# What does a nanobody need to hold on to RNase P protein 4?

How do you grip a surface where much of what is on offer is backbone? The site on ribonuclease P protein component 4 from Methanocella centres on a cysteine-containing loop that runs into two glycines. A few hydrophobic and charged side chains lie around it, so a binder has to reconcile hydrogen bonding, packing and charge in a small space.

Target sequence: MKGKSKKGRDQRSFNVDLANQRIERLFEMAAEVYPERPDLADRYVDIARRISMRHRVSIPRELKRNVCKDCYAYLRPGSNARVRADGHNVVITCLKCGGVRRYPYK

Starting nanobody: QVQLVESGGGLVQAGGTLKLSCAASGSISDFYFMAWYRQAPGKQRELVASILSYGSTYYADSVKGRFTISKDNAENTLYLRMNSLKPEDTAVYYCKANRELEGREYRYWGQGTQVTVSS

Predicted structure:
């Protein structure tokens, strides 16, 4: 027999779509406010992370590079983060905590 | 293995200047990241300023324009020059340094120095 009912599956799909939209909007808002309110940018990213965990929706890889893996600050390259290439990787250093992450090219 | 020792803290009146030092027991040219943090009573520890091995600096908004981070590789010492001090700058100031050896990241903290700014 079928797994979940059609109504339950439709609700889950809608919730995931809404969660994805909210996450993307929060990162856009963080980018916009960062120059004047970096503390608010951090709060928007924190909210986005909580939405991701609650709905089990992955934050897109390109947006994950705007969050420090160690201190969770919103990262703006050239401001509170340094970005460099390392042959095969993009290397990001958080200037708030010194955390370093390497991301392979794609 | 690496020890960081802060000094130069003390009591100063508002508007005054202090210069903090963080002496390392080893070569600081090996550290890709050095920083000053502070913690006021009842608050979380916060970044004040940081400096990368190639000289890039970062400052918290609350201290930008008043504080200057620098280092002297020959003396193995990190500095924080604090001008125009305010009572809100009262805190224990900590030195932090990170280095990478053989692909592993190592992080070191000092024990802190008290800065008290009176009105």
């Amino acid at each position: 027999m079928k797994g979940k009912s059609k109504k339950g599956r439709d609700q889950r799909s809608f919730n995931v779509d809404l969660a994805n939209q909210r996450i993307e909007r929060l990162f856009e808002m963080a980018a916009e406010v960062y120059p004047e309110r970096p503390d608010l940018a951090d709060r928007y990213v924190d909210i986005a992370r909580r939405i991701s965990m609650r709905h089990r929706v992955s934050i897109p890889r390109e947006l994950k590079r705007n969050v420090c893996k160690d201190c969770y600050a919103y990262l703006r390259p050239g401001s509170n983060a340094r970005v460099r290439a390392d042959g095969h990787n993009v290397v990001i250093t958080c200037l708030k905590c010194g955390g370093v992450r390497r991301y392979p090219y794609k | 293995q690496v020890q960081l020792v802060e000094s130069g803290g003390g009591l100063v009146q508002a508007g005054g200047t202090l210069k903090l030092s963080c002496a390392a027991s080893g070569s600081i040219s090996d550290f890709y990241f050095m920083a000053w943090y502070r913690q006021a009573p009842g608050k979380q520890r916060e970044l004040v300023a940081s400096i990368l091995s190639y000289g890039s600096t970062y400052y918290a908004d609350s201290v930008k324009g008043r504080f200057t981070i620098s280092k002297d590789n020959a003396e193995n010492t990190l500095y924080l020059r604090m001008n125009s001090l305010k009572p809100e700058d009262t805190a224990v100031y900590y030195c932090k340094a990170n280095r990478e050896l053989e692909g592993r990241e190592y992080r070191y903290w000092g024990q802190g120095t008290q800065v008290t700014v009176s009105s």

All the structures and effects below are model predictions, and none has been checked by experiment. Numbering runs sequentially along each chain, with no antibody scheme. Each step makes its changes to the template, meaning the best binder so far.

## Step 1: positions 32 and 98

The changes are Y to A at position 32 and N to I at position 98. In CDR1, Y32 packs against target T93 and V100 and hydrogen bonds to the target's G98 backbone. In CDR3, N98 bonds to the backbone of target C97 and G98.

Compared with the template, this pair is predicted to reduce affinity sharply. No reliable complex emerges. Neither new side chain can hydrogen bond, and alanine also gives up the ring's packing, so either could be responsible.

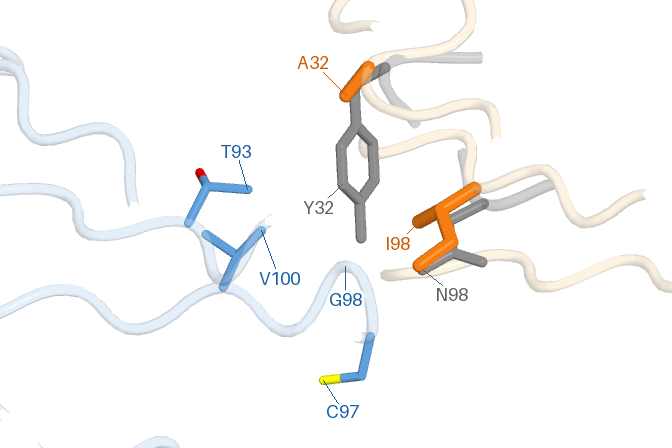
Y to A at position 32 and N to I at position 98 near target T93, C97, G98 and V100, with old side chains gray, new ones orange and target residues blue. Each close-up shows one of several predicted models, with close polar atoms joined by dashes; the text goes by what most predictions agree on, which may be fewer bonds.

## Step 2: positions 33 and 100

Here we have F to L at position 33 and E to D at position 100. F33 in CDR1 lies against target L95, C97 and G98, while E100 in CDR3 forms a salt bridge with target R102.

If these go into the binder, binding is expected to weaken greatly, and the model finds no convincing pose. Leucine may cover the loop less well than a flat ring, and aspartate has a shorter reach than glutamate.

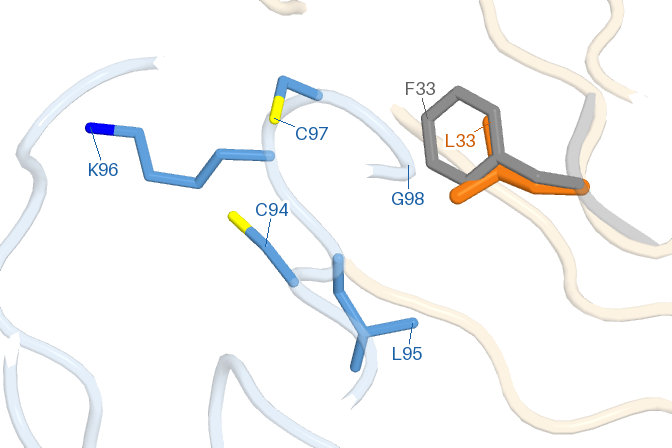
F to L at position 33, laid onto the template's pose beside target L95, C97 and G98.

## Step 3: positions 32 and 50

Next come Y to W at position 32 and S to P at position 50. Y32 sits against target T93, G98 and V100, and S50 in CDR2 hydrogen bonds to the target's L95 backbone.

The binder ends up with far worse predicted binding and no dependable placement. Proline removes the hydroxyl and may distort its strand, while tryptophan may be too large.

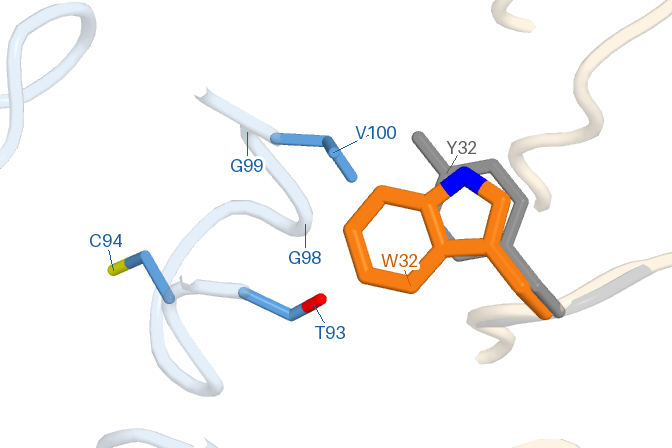
Y to W at position 32, laid onto the template's pose beside target T93, G98 and V100.

## Step 4: positions 98 and 105

Both changes fall in CDR3: N to S at position 98 and E to F at position 105. N98 bonds to the backbone of target C97 and G98, and E105 sits near the like charge of target D70.

The pair is predicted to lower affinity drastically, leaving the complex uncertain. Removing a repulsion sounds helpful, but a bulky ring could disturb CDR3. This step alone cannot separate that from the loss of asparagine.

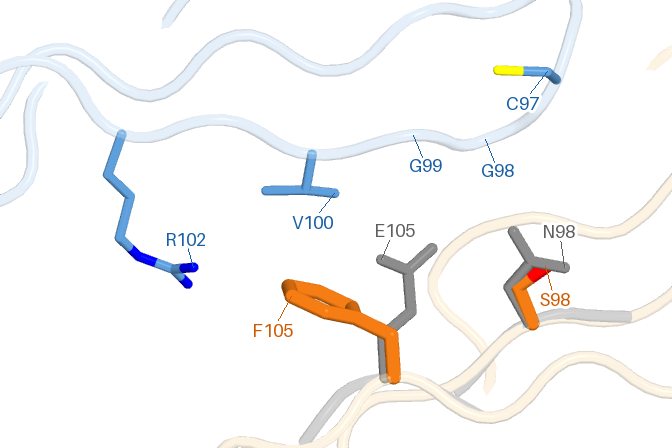
N to S at position 98 and E to F at position 105, laid onto the template's pose near target C97, G98 and R102.

## Step 5: positions 33 and 58

Take F to Q at position 33 and Y to T at position 58. F33 covers target L95, C97 and G98, and Y58 in CDR2 rests on target S79, N80, L95 and K96.

With these introduced, modelled binding becomes much weaker and no pose is trustworthy. Both rings beside target L95 give way to smaller polar groups, which probably costs too much packing.

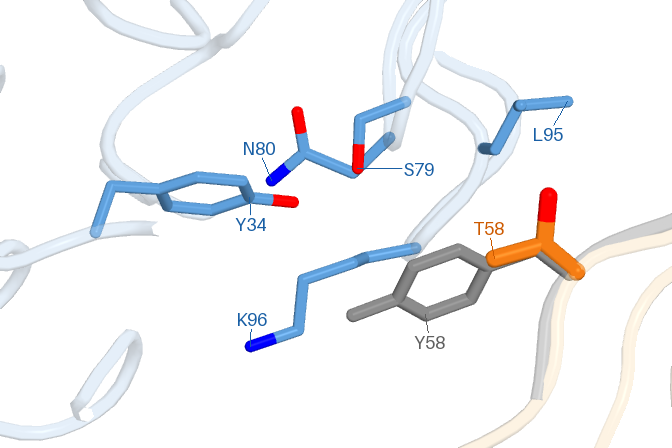
Y to T at position 58, laid onto the template's pose near target S79, N80, L95 and K96.

## Step 6: positions 56 and 58

In CDR2, the changes are S to T at position 56 and Y to F at position 58. S56 has no consistent partner, while Y58 packs against target S79, N80, L95 and K96.

This binder ends up binding better in the prediction and becomes the template. T56 grazes target L95, and F58 keeps target S79, N80 and L95 but drops K96. Adding a methyl and removing a hydroxyl may both suit the leucine's hydrophobic surroundings.

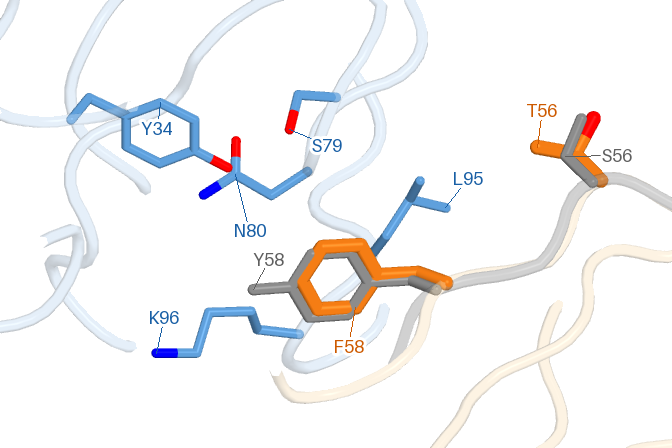
S to T at position 56 and Y to F at position 58 near target S79, N80, L95 and K96.

## Step 7: positions 33 and 52

Now try F to S at position 33 and L to Y at position 52. F33 lies over target L95, C97 and G98, and L52 in CDR2 touches target R82 and L95.

Against the new template, predicted affinity falls steeply, with no credible docking. Serine probably leaves a gap over the loop, and tyrosine may crowd the space that leucine fills.

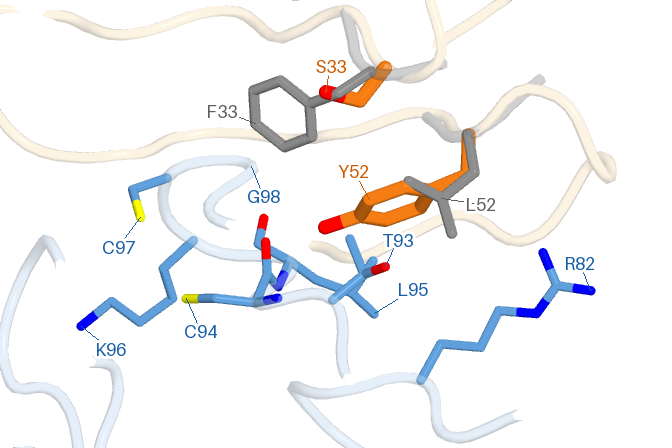
F to S at position 33 and L to Y at position 52, laid onto the template's pose near target R82, L95, C97 and G98.

## Step 8: positions 33 and 107

This step combines F to W at position 33 with R to K at position 107. F33 packs on target L95, C97 and G98, and R107 in CDR3 makes a salt bridge with target D70.

If both are made, binding is expected to weaken. K107 keeps the bridge, and W33 packs on target C97 and G98 while bonding to the target's L95 backbone. Binder F58 picks up target K96, but the binder's own K96 loses its bond to the target's C97 backbone. The larger ring may be nudging its neighbours out of place.

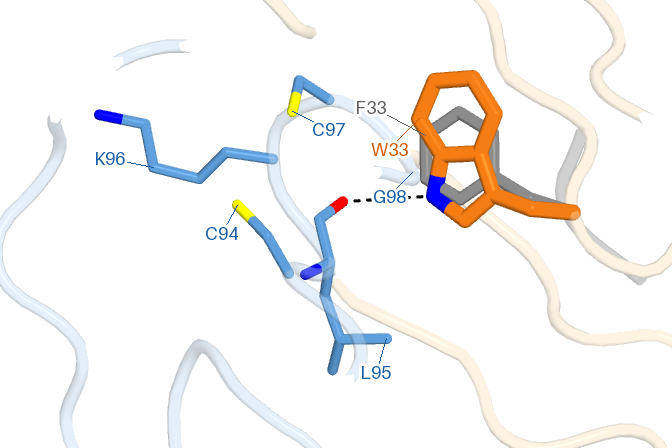
F to W at position 33 beside target L95, K96, C97 and G98.

## Step 9: positions 54 and 100

The changes are Y to E at position 54 and E to Y at position 100. Y54 in CDR2 leans on target R82, and E100 starts out paired with target R102.

The binder ends up with far better predicted binding, and both changes carry forward. E54 still packs against target R82 and adds a salt bridge to it, while Y100 only brushes target V100. The new charge pair is the likeliest explanation, although the two changes are not tested separately.

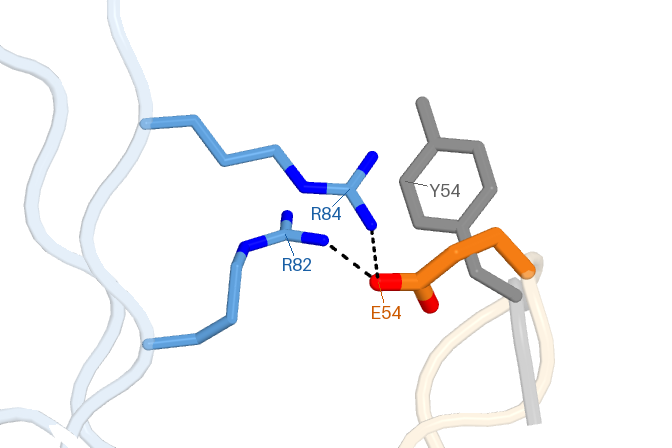
Y to E at position 54 beside target R82 and R84.

## Step 10: positions 50 and 107

Consider S to W at position 50 and R to W at position 107. S50 bonds to the target's L95 backbone, and R107 pairs with target D70.

Relative to the template, these are predicted to cut affinity severely. The model cannot settle on a complex. Tryptophan probably does not fit where a serine approaches the backbone so closely, and the second tryptophan cannot form a salt bridge.

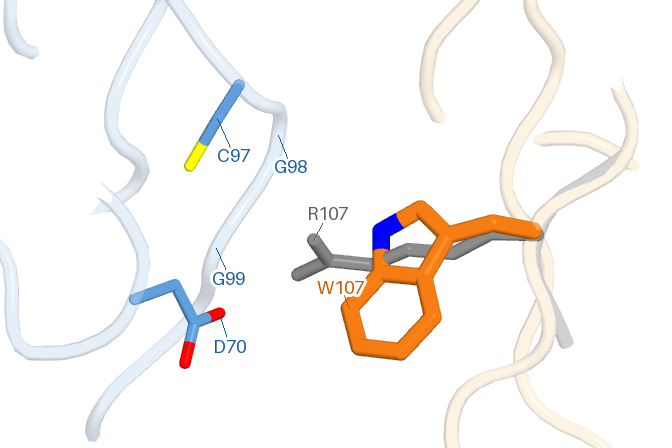
R to W at position 107, laid onto the template's pose near target D70, C97 and G98.

## Step 11: positions 54 and 107

Here the changes are E to V at position 54 and R to Y at position 107. The old residues form salt bridges with target R82 and D70, respectively.

If they are introduced, computed binding weakens greatly and the pose becomes unreliable. Losing both charge pairs at once is a plausible cause, though they need not matter equally.

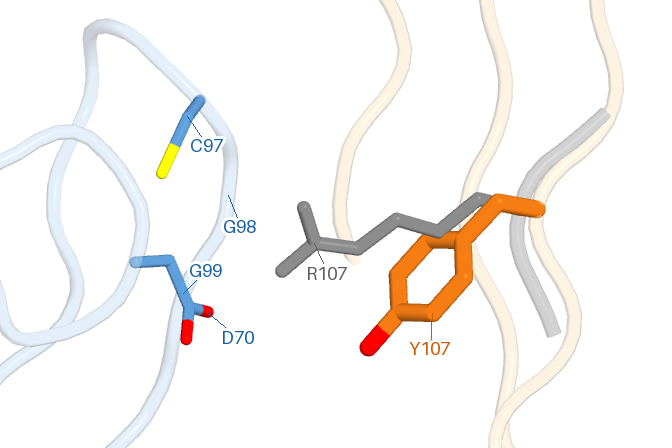
R to Y at position 107, laid onto the template's pose near target D70, C97 and G98.

## Step 12: positions 32 and 107

Next are Y to F at position 32 and R to Q at position 107. Y32 now packs on target G98 and V100 and bonds to the G98 backbone, while R107 pairs with target D70.

Predicted binding ends up about the same, so the template stays. F32 keeps only target V100, and Q107 has no steady partner. Binder E105 is also no longer close to target D70, which may offset the losses. Neither the hydroxyl nor this salt bridge looks indispensable.

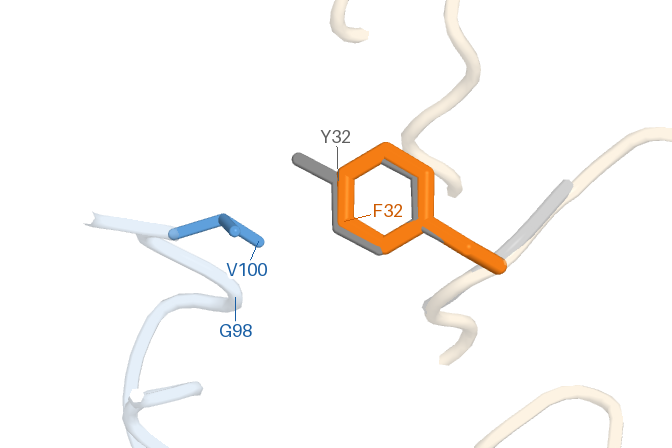
Y to F at position 32 beside target G98 and V100.

## Step 13: positions 52 and 107

This time L to W at position 52 accompanies R to Q at position 107. L52 nestles among target R82, T93 and L95, and R107 bridges to target D70.

The combination is predicted to reduce affinity heavily, with no well-defined complex. Since glutamine is tolerated in step 12, suspicion falls on tryptophan, which is probably too bulky for the leucine's niche.

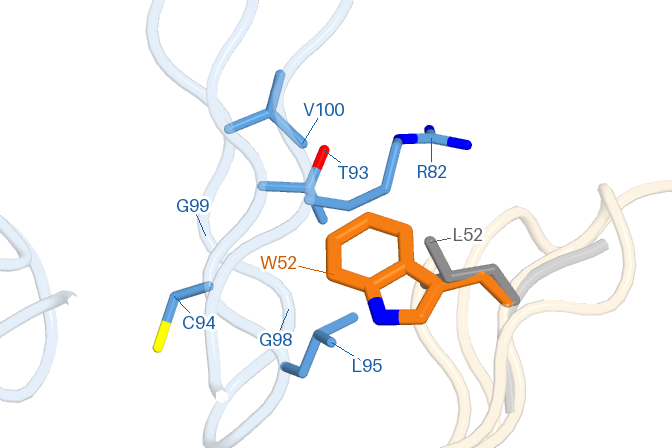
L to W at position 52, laid onto the template's pose near target R82, T93 and L95.

## Step 14: positions 33 and 98

The changes are F to S at position 33 and N to M at position 98. F33 covers target L95, C97 and G98, and N98 bonds to the target's C97 backbone.

With both in place, binding is expected to be much weaker. The binder shifts: S33 bonds to the target's C97 backbone, and M98 packs on target C97, G98 and G99. Binder S50 switches its bond from target L95 to K96, and binder L47 and F58 gain packing, but Y32 and Y37 lose their bonds to the target backbone. The new contacts apparently cannot replace the original fit.

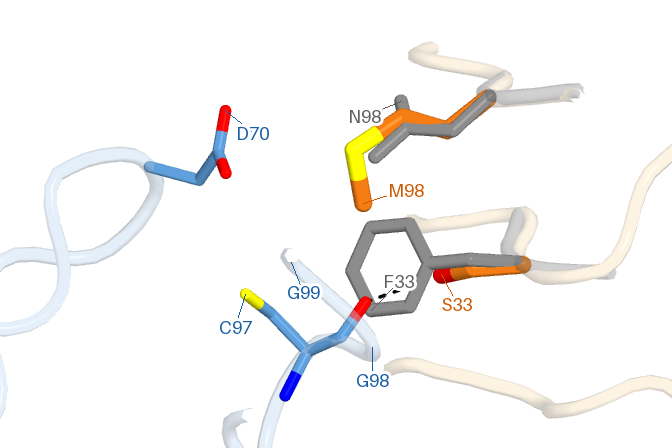
F to S at position 33 and N to M at position 98 near target D70, C97, G98 and G99, with the old binder laid onto the new pose.

## Step 15: positions 54 and 58

E to Y at position 54 and F to Y at position 58 restore two starting residues. E54 pairs with target R82, and F58 packs on target S79, N80 and L95.

The binder ends up far worse in predicted binding, without a believable pose. Y100 is still present, so it evidently cannot carry the design alone. That suggests E54, F58 or both contribute to the earlier gains.

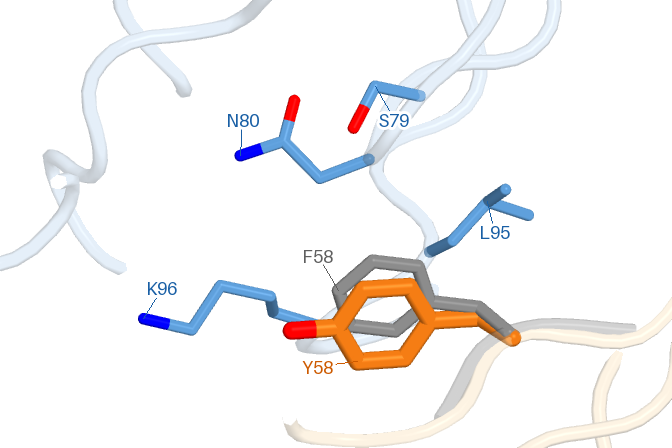
F to Y at position 58, laid onto the template's pose near target S79, N80, L95 and K96.

## Step 16: positions 32 and 98

Now take Y to H at position 32 and N to S at position 98. Y32 bonds to the target's G98 backbone and packs on target G98 and V100. N98 bonds to the target's C97 backbone.

This pair is predicted to enhance affinity and becomes the template. H32 keeps the bond to target G98, S98 has no steady contact, and binder R107 loses its bridge to target D70. Binder Y100 now packs on target V100 and bonds to its backbone, perhaps because the smaller residues let it settle in. Serine's tolerance here also points toward position 105 as the trouble in step 4, though the template differs.

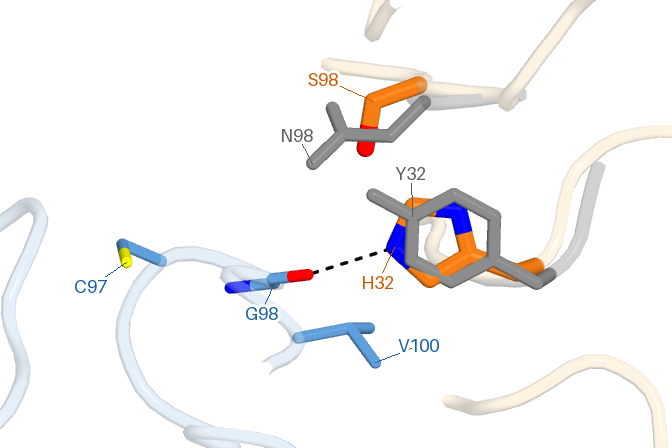
Y to H at position 32 and N to S at position 98 near target C97, G98 and V100.

## Step 17: positions 50 and 100

The changes are S to M at position 50 and Y to M at position 100. S50 bonds to the target's L95 backbone, and Y100 both packs on target V100 and bonds to its backbone.

If these are made, modelled binding drops sharply and no pose holds up. Methionine cannot donate a side-chain hydrogen bond at either site, and it may overfill position 50.

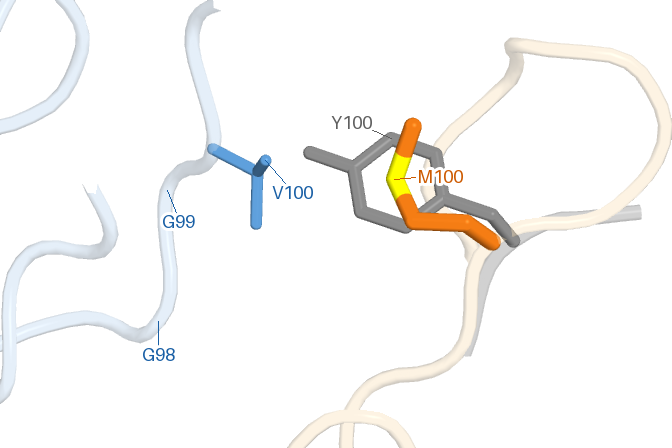
Y to M at position 100, laid onto the template's pose near target G98, G99 and V100.

## Step 18: positions 33 and 58

Here we have F to L at position 33 and F to Y at position 58. F33 spans target L95, K96, C97 and G98, while F58 rests on target S79, N80 and L95.

Predicted binding ends up far worse. L33 reaches only target L95 and G98, and Y58 adds target K96 to its contacts. Thinner coverage of the loop is a likely cause, though the restored hydroxyl may also cost something.

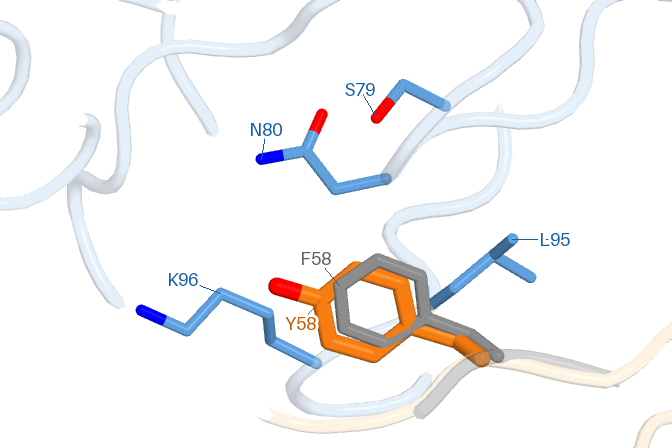
F to Y at position 58 beside target S79, N80, L95 and K96.

## Step 19: positions 33 and 100

This step pairs F to Y at position 33 with Y to S at position 100. F33 covers target L95 through G98, and Y100 holds target V100.

Compared with the template, the pair is predicted to reduce affinity. Y33 packs on target L95, C97 and G98 and bonds to the backbone of target L95 and K96, but S100 has no lasting contact. Binder H32 loses its bond to target G98. Around target D70, binder R107 regains its bridge and E105 is no longer close. These gains seem not to make up for the lost hold on target G98 and V100.

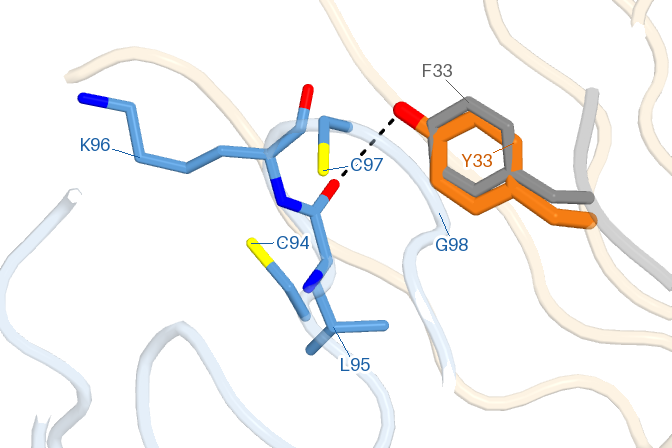
F to Y at position 33 beside target L95, K96, C97 and G98.

## The resulting design

The best binder is the template from step 16, carrying H32, E54, T56, F58, S98 and Y100. Its predicted binding is far better than the starting nanobody's, and its interface is modelled with confidence.

Final sequence: QVQLVESGGGLVQAGGTLKLSCAASGSISDFHFMAWYRQAPGKQRELVASILSEGTTFYADSVKGRFTISKDNAENTLYLRMNSLKPEDTAVYYCKASRYLEGREYRYWGQGTQVTVSS

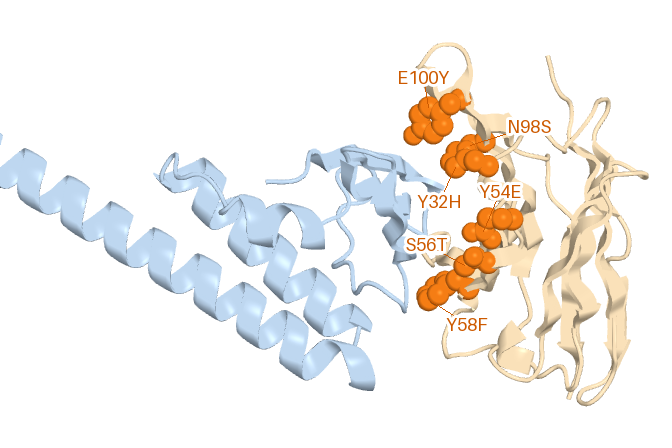
The whole final complex, with the target pale blue, the binder pale orange and the side chains that differ from the start as orange spheres.

## What this target wants

The predictions favor a binder that follows the target's backbone from L95 to V100. Binder S50, Y37, K96, H32 and Y100 hydrogen bond to target L95, K96, C97, G98 and V100, respectively. Binder F33 lies across the loop, L52 and F58 flank target L95, and framework L47 packs on target K96. At the edge, an acidic residue at binder position 54 complements target R82. The salt bridge to target D70 appears optional.

Because every change comes with a partner, single-position rules remain inferences. Still, the models favor phenylalanine at binder positions 33 and 58, a small hydroxyl at 50, leucine at 52 and tyrosine at 100, with compact polar residues at 32 and 98. They argue against aromatic bulk at 52, large residues or proline at 50, and replacing F33, even with a ring that adds hydrogen bonds.